# Reading an antibody interface with a BrnT family toxin

The starting design is an antibody Fv whose heavy-chain loops lie across the strands of a bacterial BrnT family toxin, with the light chain at one edge.

Target: METYEVIEVIENKPRFQWKESGYKLGEDVYAAFGKTNIGRLLSIFFVYTQDRRAIIVSARDMSDKERKKYVR

Starting design: VH: EVQLVQSGAEVKKPGESLKISCKGSGYDFTDFDIGWVRQMPGKGLEWMGMINPDNSATRYSPSFQGQVTISADKSITTAYLQWSSLKASDTAMYYCARIEFIYIVYILDPWGQGTLVTVSS VL: DIVMTQTPLSSPVTLGQPASISCRSSQSLVGEIGIMGLSWLQQRPGQPPRLLIYKASDRASGVPDRFSGSGAGTDFTLKISRVEAEDVGVYYCMQGVQGPLTFGGGTKVEIK

Computed backbone of the complex, before any changes:
Amino acid sequence: METYEVIEVIENKPRFQWKESGYKLGEDVYAAFGKTNIGRLLSIFFVYTQDRRAIIVSARDMSDKERKKYVR
Amino acid sequence: EVQLVQSGAEVKKPGESLKISCKGSGYDFTDFDIGWVRQMPGKGLEWMGMINPDNSATRYSPSFQGQVTISADKSITTAYLQWSSLKASDTAMYYCARIEFIYIVYILDPWGQGTLVTVSS
Amino acid sequence: DIVMTQTPLSSPVTLGQPASISCRSSQSLVGEIGIMGLSWLQQRPGQPPRLLIYKASDRASGVPDRFSGSGAGTDFTLKISRVEAEDVGVYYCMQGVQGPLTFGGGTKVEIK
Repeated sequence: METYEVIEVIENKPRFQWKESGYKLGEDVYAAFGKTNIGRLLSIFFVYTQDRRAIIVSARDMSDKERKKYVR
Repeated sequence: EVQLVQSGAEVKKPGESLKISCKGSGYDFTDFDIGWVRQMPGKGLEWMGMINPDNSATRYSPSFQGQVTISADKSITTAYLQWSSLKASDTAMYYCARIEFIYIVYILDPWGQGTLVTVSS
Repeated sequence: DIVMTQTPLSSPVTLGQPASISCRSSQSLVGEIGIMGLSWLQQRPGQPPRLLIYKASDRASGVPDRFSGSGAGTDFTLKISRVEAEDVGVYYCMQGVQGPLTFGGGTKVEIK
């Protein structure tokens, strides 16, 4: 997983969803589901902080379930 | 067509329990979060909280934390709002809404038709 | 919490005339990549709220072009260019940038 791939997904209009409350008040975990420029399908999980920074928690290839939902 | 259909109006007495429902159709229910909004008679809109129906994670507005329970059953594409012991001040219209994110900005669309809850002796 | 303040509280208008509703937020509603997290909702009498405008200026599907939204940062406006009888109702602004979501107090549009 390369940093540029995460950036490409974020810039390619991914689907976002709230996943859970974060440890700090007002800081939540979100997922972005999208594809890189060459079509690699990624799930990106991040905390969005109150000072408006995204802190990547993990990034991985989509699971089979996630891919089915994404491409449908 | 994407729809949220809520359970029917309820007339209850103080102290009774209640669980109202919001059934989603026309989309993959687990791809979107569900929010709940209260509208007291003649008043504006108040955010109550939300649920991710895939993992059942919830987040409550501070004003409603401990006052209600939000839940979901993804196998029947339904979200719930429930009270263990109703108060007269719970008399209100309750809406569910589907949450779509544009990046991390919340968009509420569509809304359910509402469930009127009347709590009186 | 982000406080949303709407003015006016009531907007009686003559059919065919314009209406303008203001919404002010206590914090900037600029979200990720410059997206404005401001929505306008319409609630007709006896009906649920309906999304009219999102991202401050984008009309939701099926919303007539007589509705327009504008503004940025903390100051936003909803305009109805020519009010029709079906536009009677209460209009709410809503911020979607930060939980808990918060709404303006509403503006009642009515025909005088």

Numbering is sequential along each chain and follows no antibody scheme. Heavy CDR-H1 and CDR-H2 surround target W18 and reach a basic patch including K69 and R72. CDR-H3 covers an aromatic surface of target F16, Y30, F46 and Y48, while the light CDR-L1 backbone hydrogen-bonds to target R52.

All structures and binding outcomes here are computed, not measured. Each step alters the incumbent, the best design so far, and is compared with it.

## The heavy-chain loops

What does heavy T30N do beside the basic patch?

Prediction: Binding is far weaker. The CDR-H1 threonine hydrogen-bonds to target K69 and, through its backbone, to Q17. Asparagine is also polar but may lack the geometry; the variant cannot be placed reliably, so its contacts are unknown.

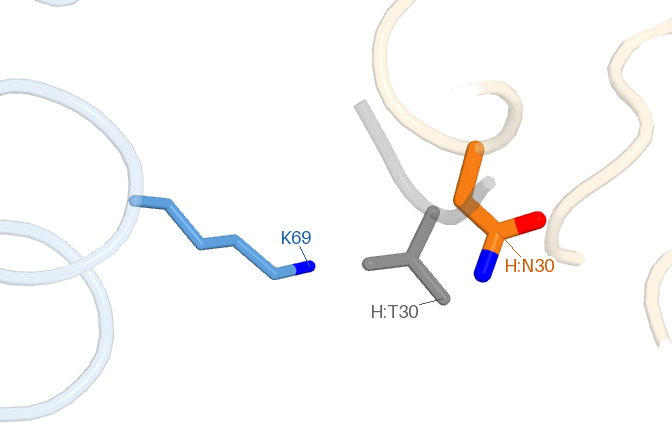
Heavy T30N near target K69, with the old side chain gray, the new one orange and target residues blue. The close-ups each come from a single predicted structure, whose polar contacts are dashed; the discussion ignores those that don't recur across predictions.

How does heavy Y103D fare in CDR-H3?

Prediction: It is predicted to bind much worse. Tyrosine rests against target F16 and hydrogen-bonds to the I10 backbone. No dependable arrangement emerges for aspartate, whose short, charged side chain probably suits this surface poorly.

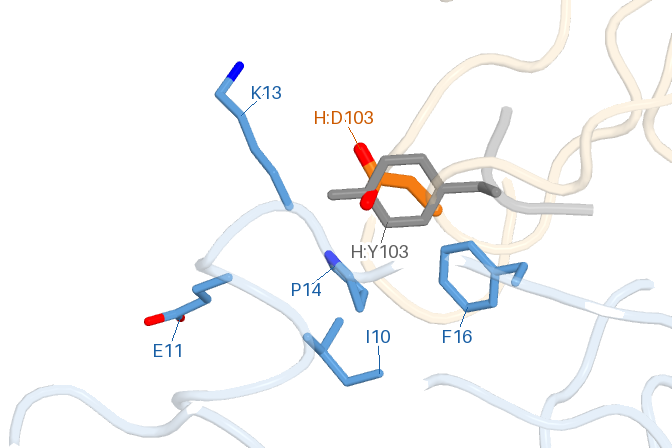
Heavy Y103D with target I10, E11, K13, P14 and F16.

What about a longer amide, heavy T30Q?

Prediction: Binding is again far weaker, and the pose is uncertain. Both amides can hydrogen-bond, which suggests that threonine's compact, branched shape matters beside target K69.

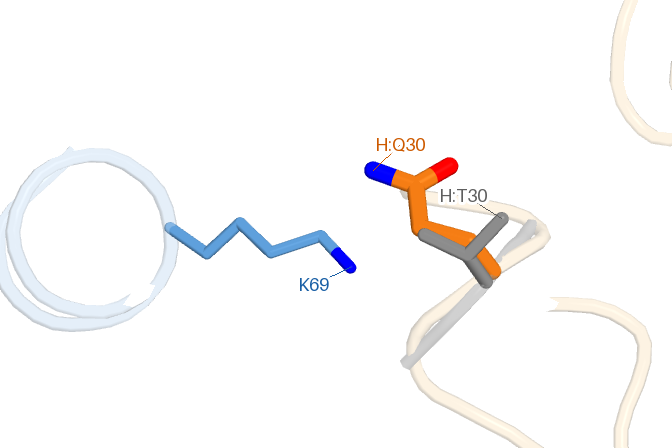
Heavy T30Q overlaid on the incumbent's pose, near target K69.

What follows from heavy M50W in CDR-H2?

Prediction: The substitution is expected to diminish binding greatly. Flexible methionine lies against target W18. A rigid indole may crowd that spot, though there is no trustworthy pose to confirm it.

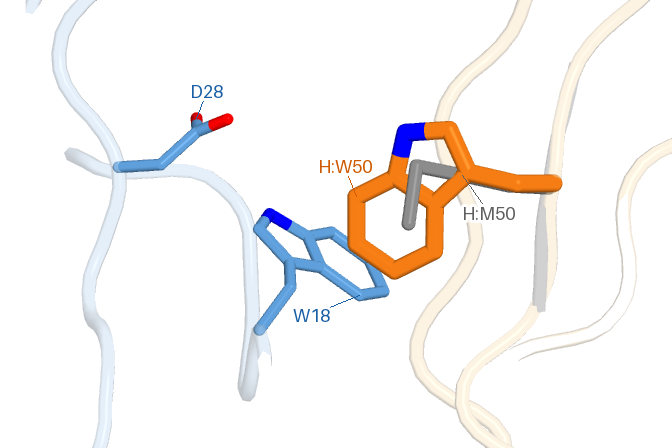
Heavy M50W overlaid on the incumbent's pose, with target W18 and D28.

How does heavy N52D + heavy I104W compare?

Prediction: The pair is predicted to bind far worse. Heavy N52 contacts target W18 and hydrogen-bonds to its backbone, while heavy I104 sits among target F16, Y30, F46 and Y48. Aspartate removes a hydrogen-bond donor and tryptophan adds bulk. The new contacts are unresolved, and either change could be responsible.

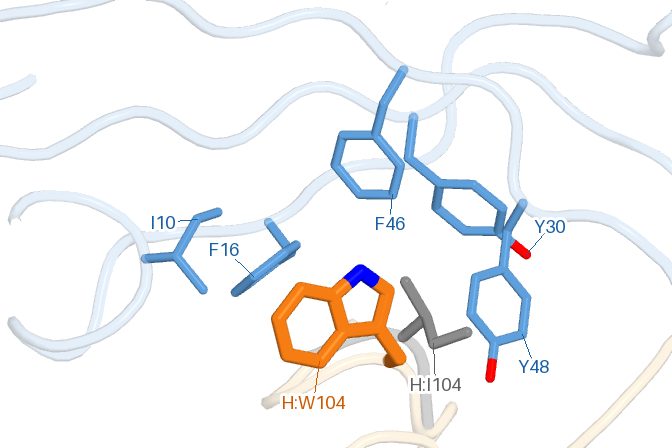
Heavy I104W overlaid on the incumbent's pose, among target I10, F16, Y30, F46 and Y48.

What does heavy N52Y do alone?

Prediction: Binding is much weaker, with no settled pose. A large ring probably cannot reproduce the small amide's approach to the backbone of target W18.

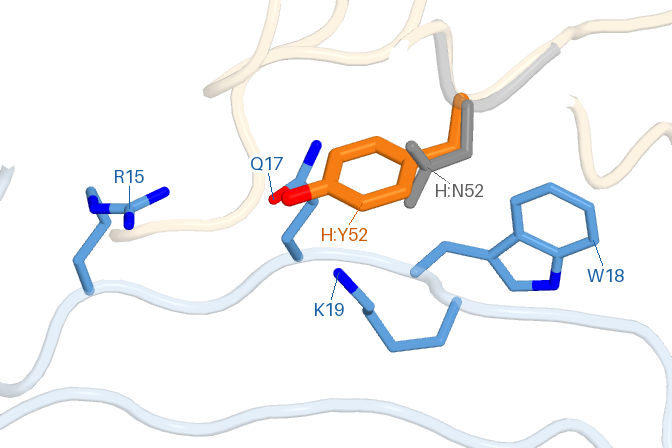
Heavy N52Y overlaid on the incumbent's pose, with target R15, Q17, W18 and K19.

What happens with heavy Y103S?

Prediction: It is predicted to diminish binding sharply. Serine keeps a hydroxyl but lacks the reach toward target I10 and the ring that meets F16. Although its placement is unclear, the result suggests that aspartate's charge was not the only difficulty here.

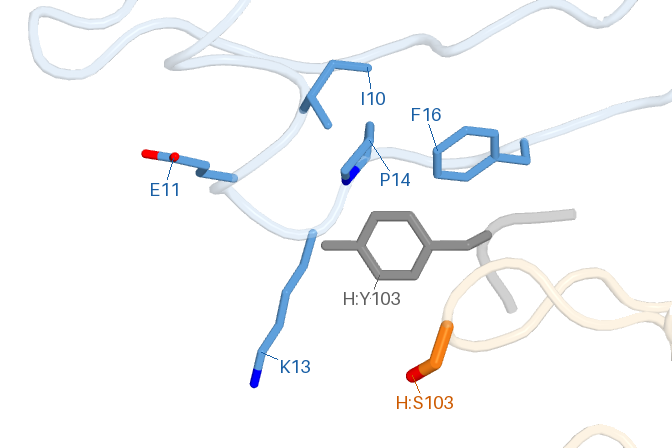
Heavy Y103S overlaid on the incumbent's pose, with target I10, E11, K13, P14 and F16.

What does the added hydroxyl of heavy F101Y bring to CDR-H3?

Prediction: Binding is about the same. The ring keeps target F16, Q17 and W18 but loses Y30. Heavy D31 also loses its backbone hydrogen bond to target R15, and heavy D33 its hold on target W18. The contacts do not explain why these losses cost so little. The substitution is not kept.

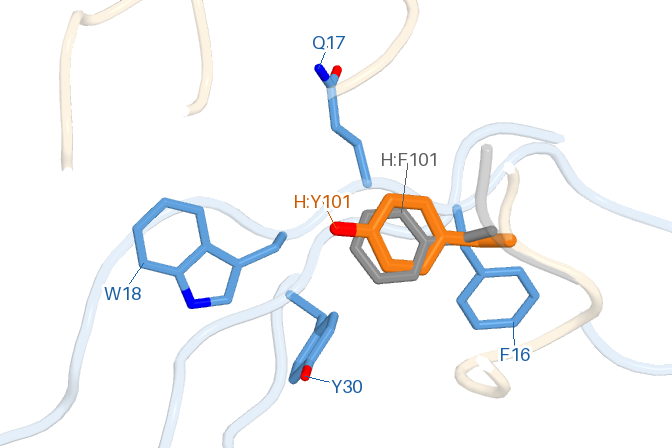
Heavy F101Y with target F16, Q17, W18 and Y30.

Where does heavy Y103W rank?

Prediction: It is predicted to bind about as well as the incumbent, which stays. Tryptophan gives up the hydrogen bond to target I10 but lies against I10, F16, F46 and A54. Set beside aspartate and serine, this suggests that a large aromatic surface is the main requirement.

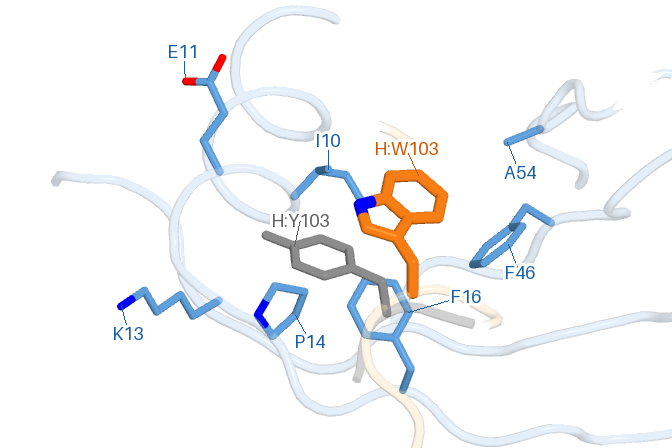
Heavy Y103W with target residues including I10, F16, F46 and A54.

## The charged rim and the aromatic surface

How does heavy D54L affect CDR-H2?

Prediction: Binding is far weaker. Aspartate forms salt bridges with target K65 and K69, which leucine cannot do. Lost charge pairing is a likely cause, although the variant's position is uncertain.

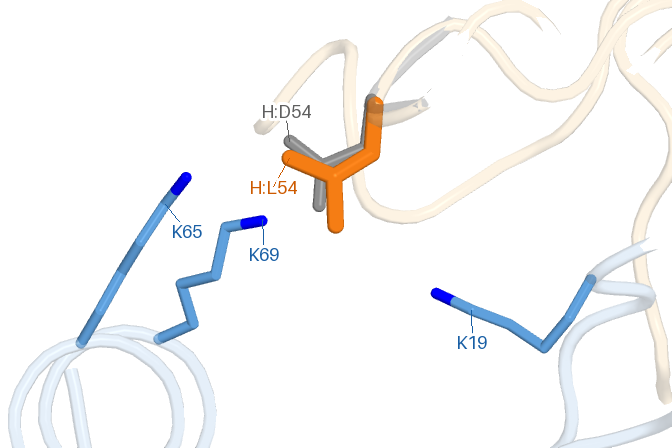
Heavy D54L overlaid on the incumbent's pose, with target K19, K65 and K69.

What comes of heavy N52D + light E32Y?

Prediction: This variant is predicted to bind much worse. Light E32, in CDR-L1, only grazes target Y48, and the tyrosine cannot be located with confidence. Both pairs containing heavy N52D fare badly, casting suspicion on the lost amide, but neither isolates it.

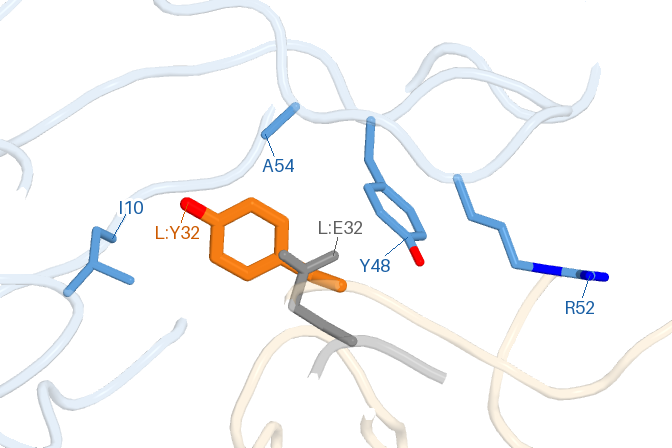
Light E32Y with target I10, Y48, R52 and A54.

What about heavy R59Y + heavy I104V?

Prediction: Together they are expected to diminish binding greatly, leaving the starting design as incumbent. Heavy R59 leans on target W18 and forms a salt bridge with target D28. Tyrosine removes that charge, while valine offers less to the aromatic surface. No reliable pose results, and the two effects cannot be separated.

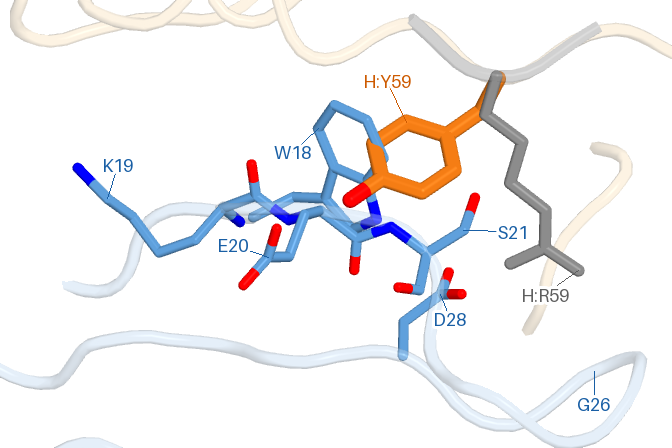
Heavy R59Y overlaid on the incumbent's pose, with target residues including W18, E20, S21 and D28.

How does heavy D33E + light E32M fare?

Prediction: Binding is far stronger, and both substitutions enter the incumbent. Heavy E33 keeps the contact with target W18 and the hydrogen bond to its backbone, but loses the bond to Q17. Where glutamate only brushed target Y48, light M32 nestles against F16, F46 and Y48, and its backbone hydrogen-bonds to Y48.

Elsewhere, heavy R59 gains a hydrogen bond to target S21, heavy Y103 meets target K13 and bonds to its backbone, and heavy F101 loses target Q17. A flexible, nonpolar side chain plausibly suits the aromatic surface better than a carboxylate, but the credit belongs to the pair.

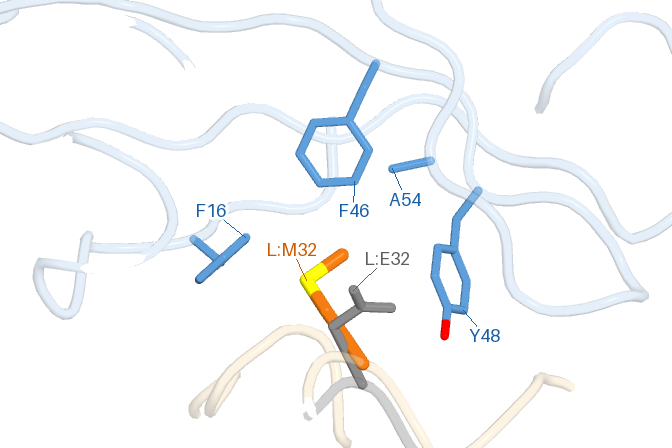
Light E32M with target F16, F46, Y48 and A54.

## The light-chain loops and neighbouring CDR-H3

What does light Q98E do in CDR-L3?

Prediction: Binding is essentially unchanged, and glutamine stays. It skims target Q50 and R52, whereas glutamate skims only R52, forming no salt bridge despite the opposite charge. Heavy R59 loses its bond to target S21.

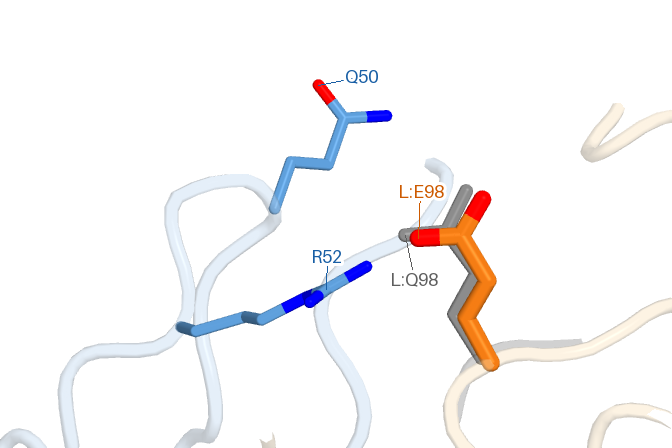
Light Q98E near target Q50 and R52.

What is the effect of heavy I104P?

Prediction: It is predicted to bind far worse, so isoleucine remains. Proline still meets target F16, Y30, F46 and Y48, so the contacts do not explain the drop. Its constrained backbone or missing amide hydrogen may disturb CDR-H3.

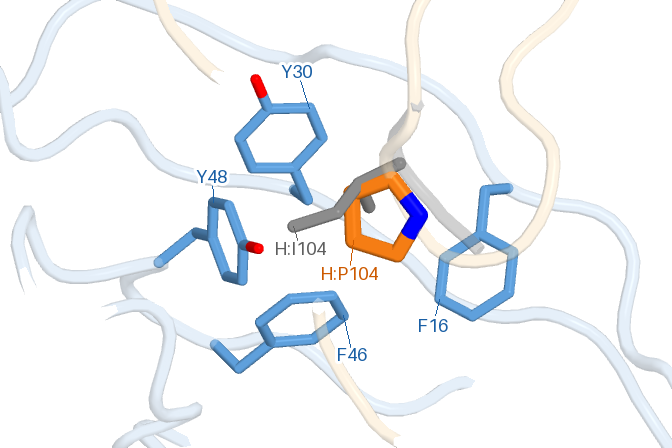
Heavy I104P among target F16, Y30, F46 and Y48.

How does light I33M compare in CDR-L1?

Prediction: It is predicted to boost binding and is carried forward. Isoleucine has no consistent contact with the target, while methionine just reaches target I10 and E11. The longer, unbranched chain may help, though such faint contact is a thin explanation.

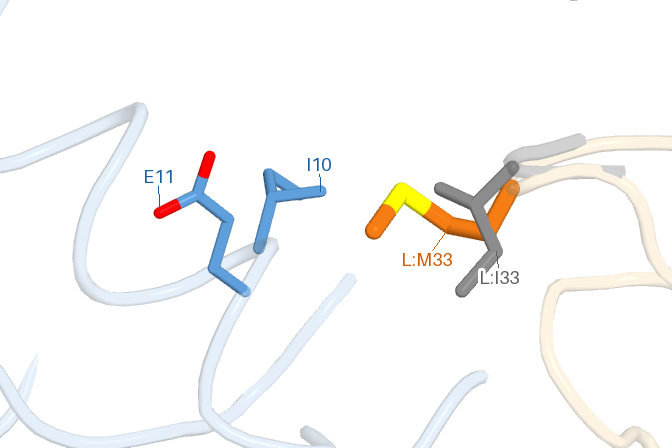
Light I33M near target I10 and E11.

What follows from light G99P in CDR-L3?

Prediction: Binding is stronger, and proline joins the incumbent. Glycine makes no lasting contact, whereas proline lightly meets target D28 and Y30. Heavy F101 regains target Q17 and heavy Y106 settles against target Y30, while heavy R59 loses its bond to target S21. Proline may stiffen its loop and support CDR-H3.

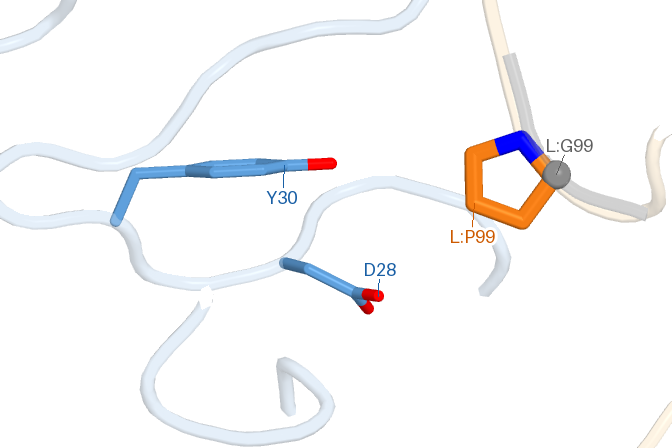
Light G99P near target D28 and Y30.

## The whole interface

The best design of the series carries heavy D33E + light E32M + light I33M + light G99P. It is predicted to bind far better than the start, with a confidently modelled interface.

Final design: VH: EVQLVQSGAEVKKPGESLKISCKGSGYDFTDFEIGWVRQMPGKGLEWMGMINPDNSATRYSPSFQGQVTISADKSITTAYLQWSSLKASDTAMYYCARIEFIYIVYILDPWGQGTLVTVSS VL: DIVMTQTPLSSPVTLGQPASISCRSSQSLVGMMGIMGLSWLQQRPGQPPRLLIYKASDRASGVPDRFSGSGAGTDFTLKISRVEAEDVGVYYCMQGVQPPLTFGGGTKVEIK

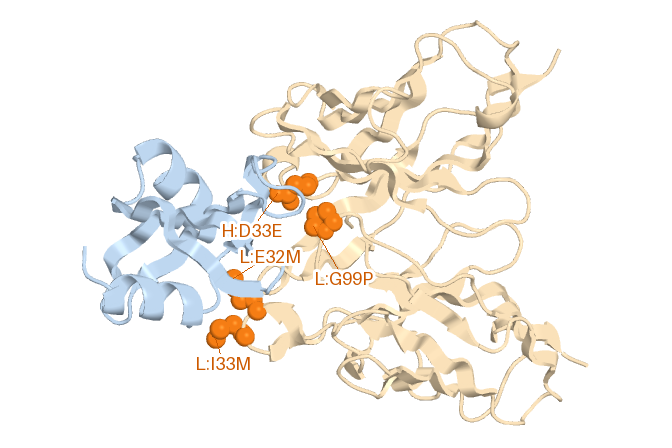
The final complex, with the target pale blue, the binder pale orange and side chains that differ from the start as orange spheres.

The predictions favor nonpolar cover over target F16, Y30, F46 and Y48: aromatic rings at heavy 101 and 103, isoleucine at heavy 104, and methionine at light 32, tested only alongside glutamate at heavy 33. Methionine at light 33 and proline at light 99 help from the margins.

Around target W18, they favor keeping flexible heavy M50, the amide of heavy N52, and heavy R59 paired with target D28. Near the basic patch, they favor heavy T30 and an acidic heavy D54, although in the final model the salt bridges there come from heavy D28 and D31.

They argue against added bulk at heavy 50 or 52, amides at heavy 30, leucine at heavy 54, small polar side chains at heavy 103 and proline at heavy 104.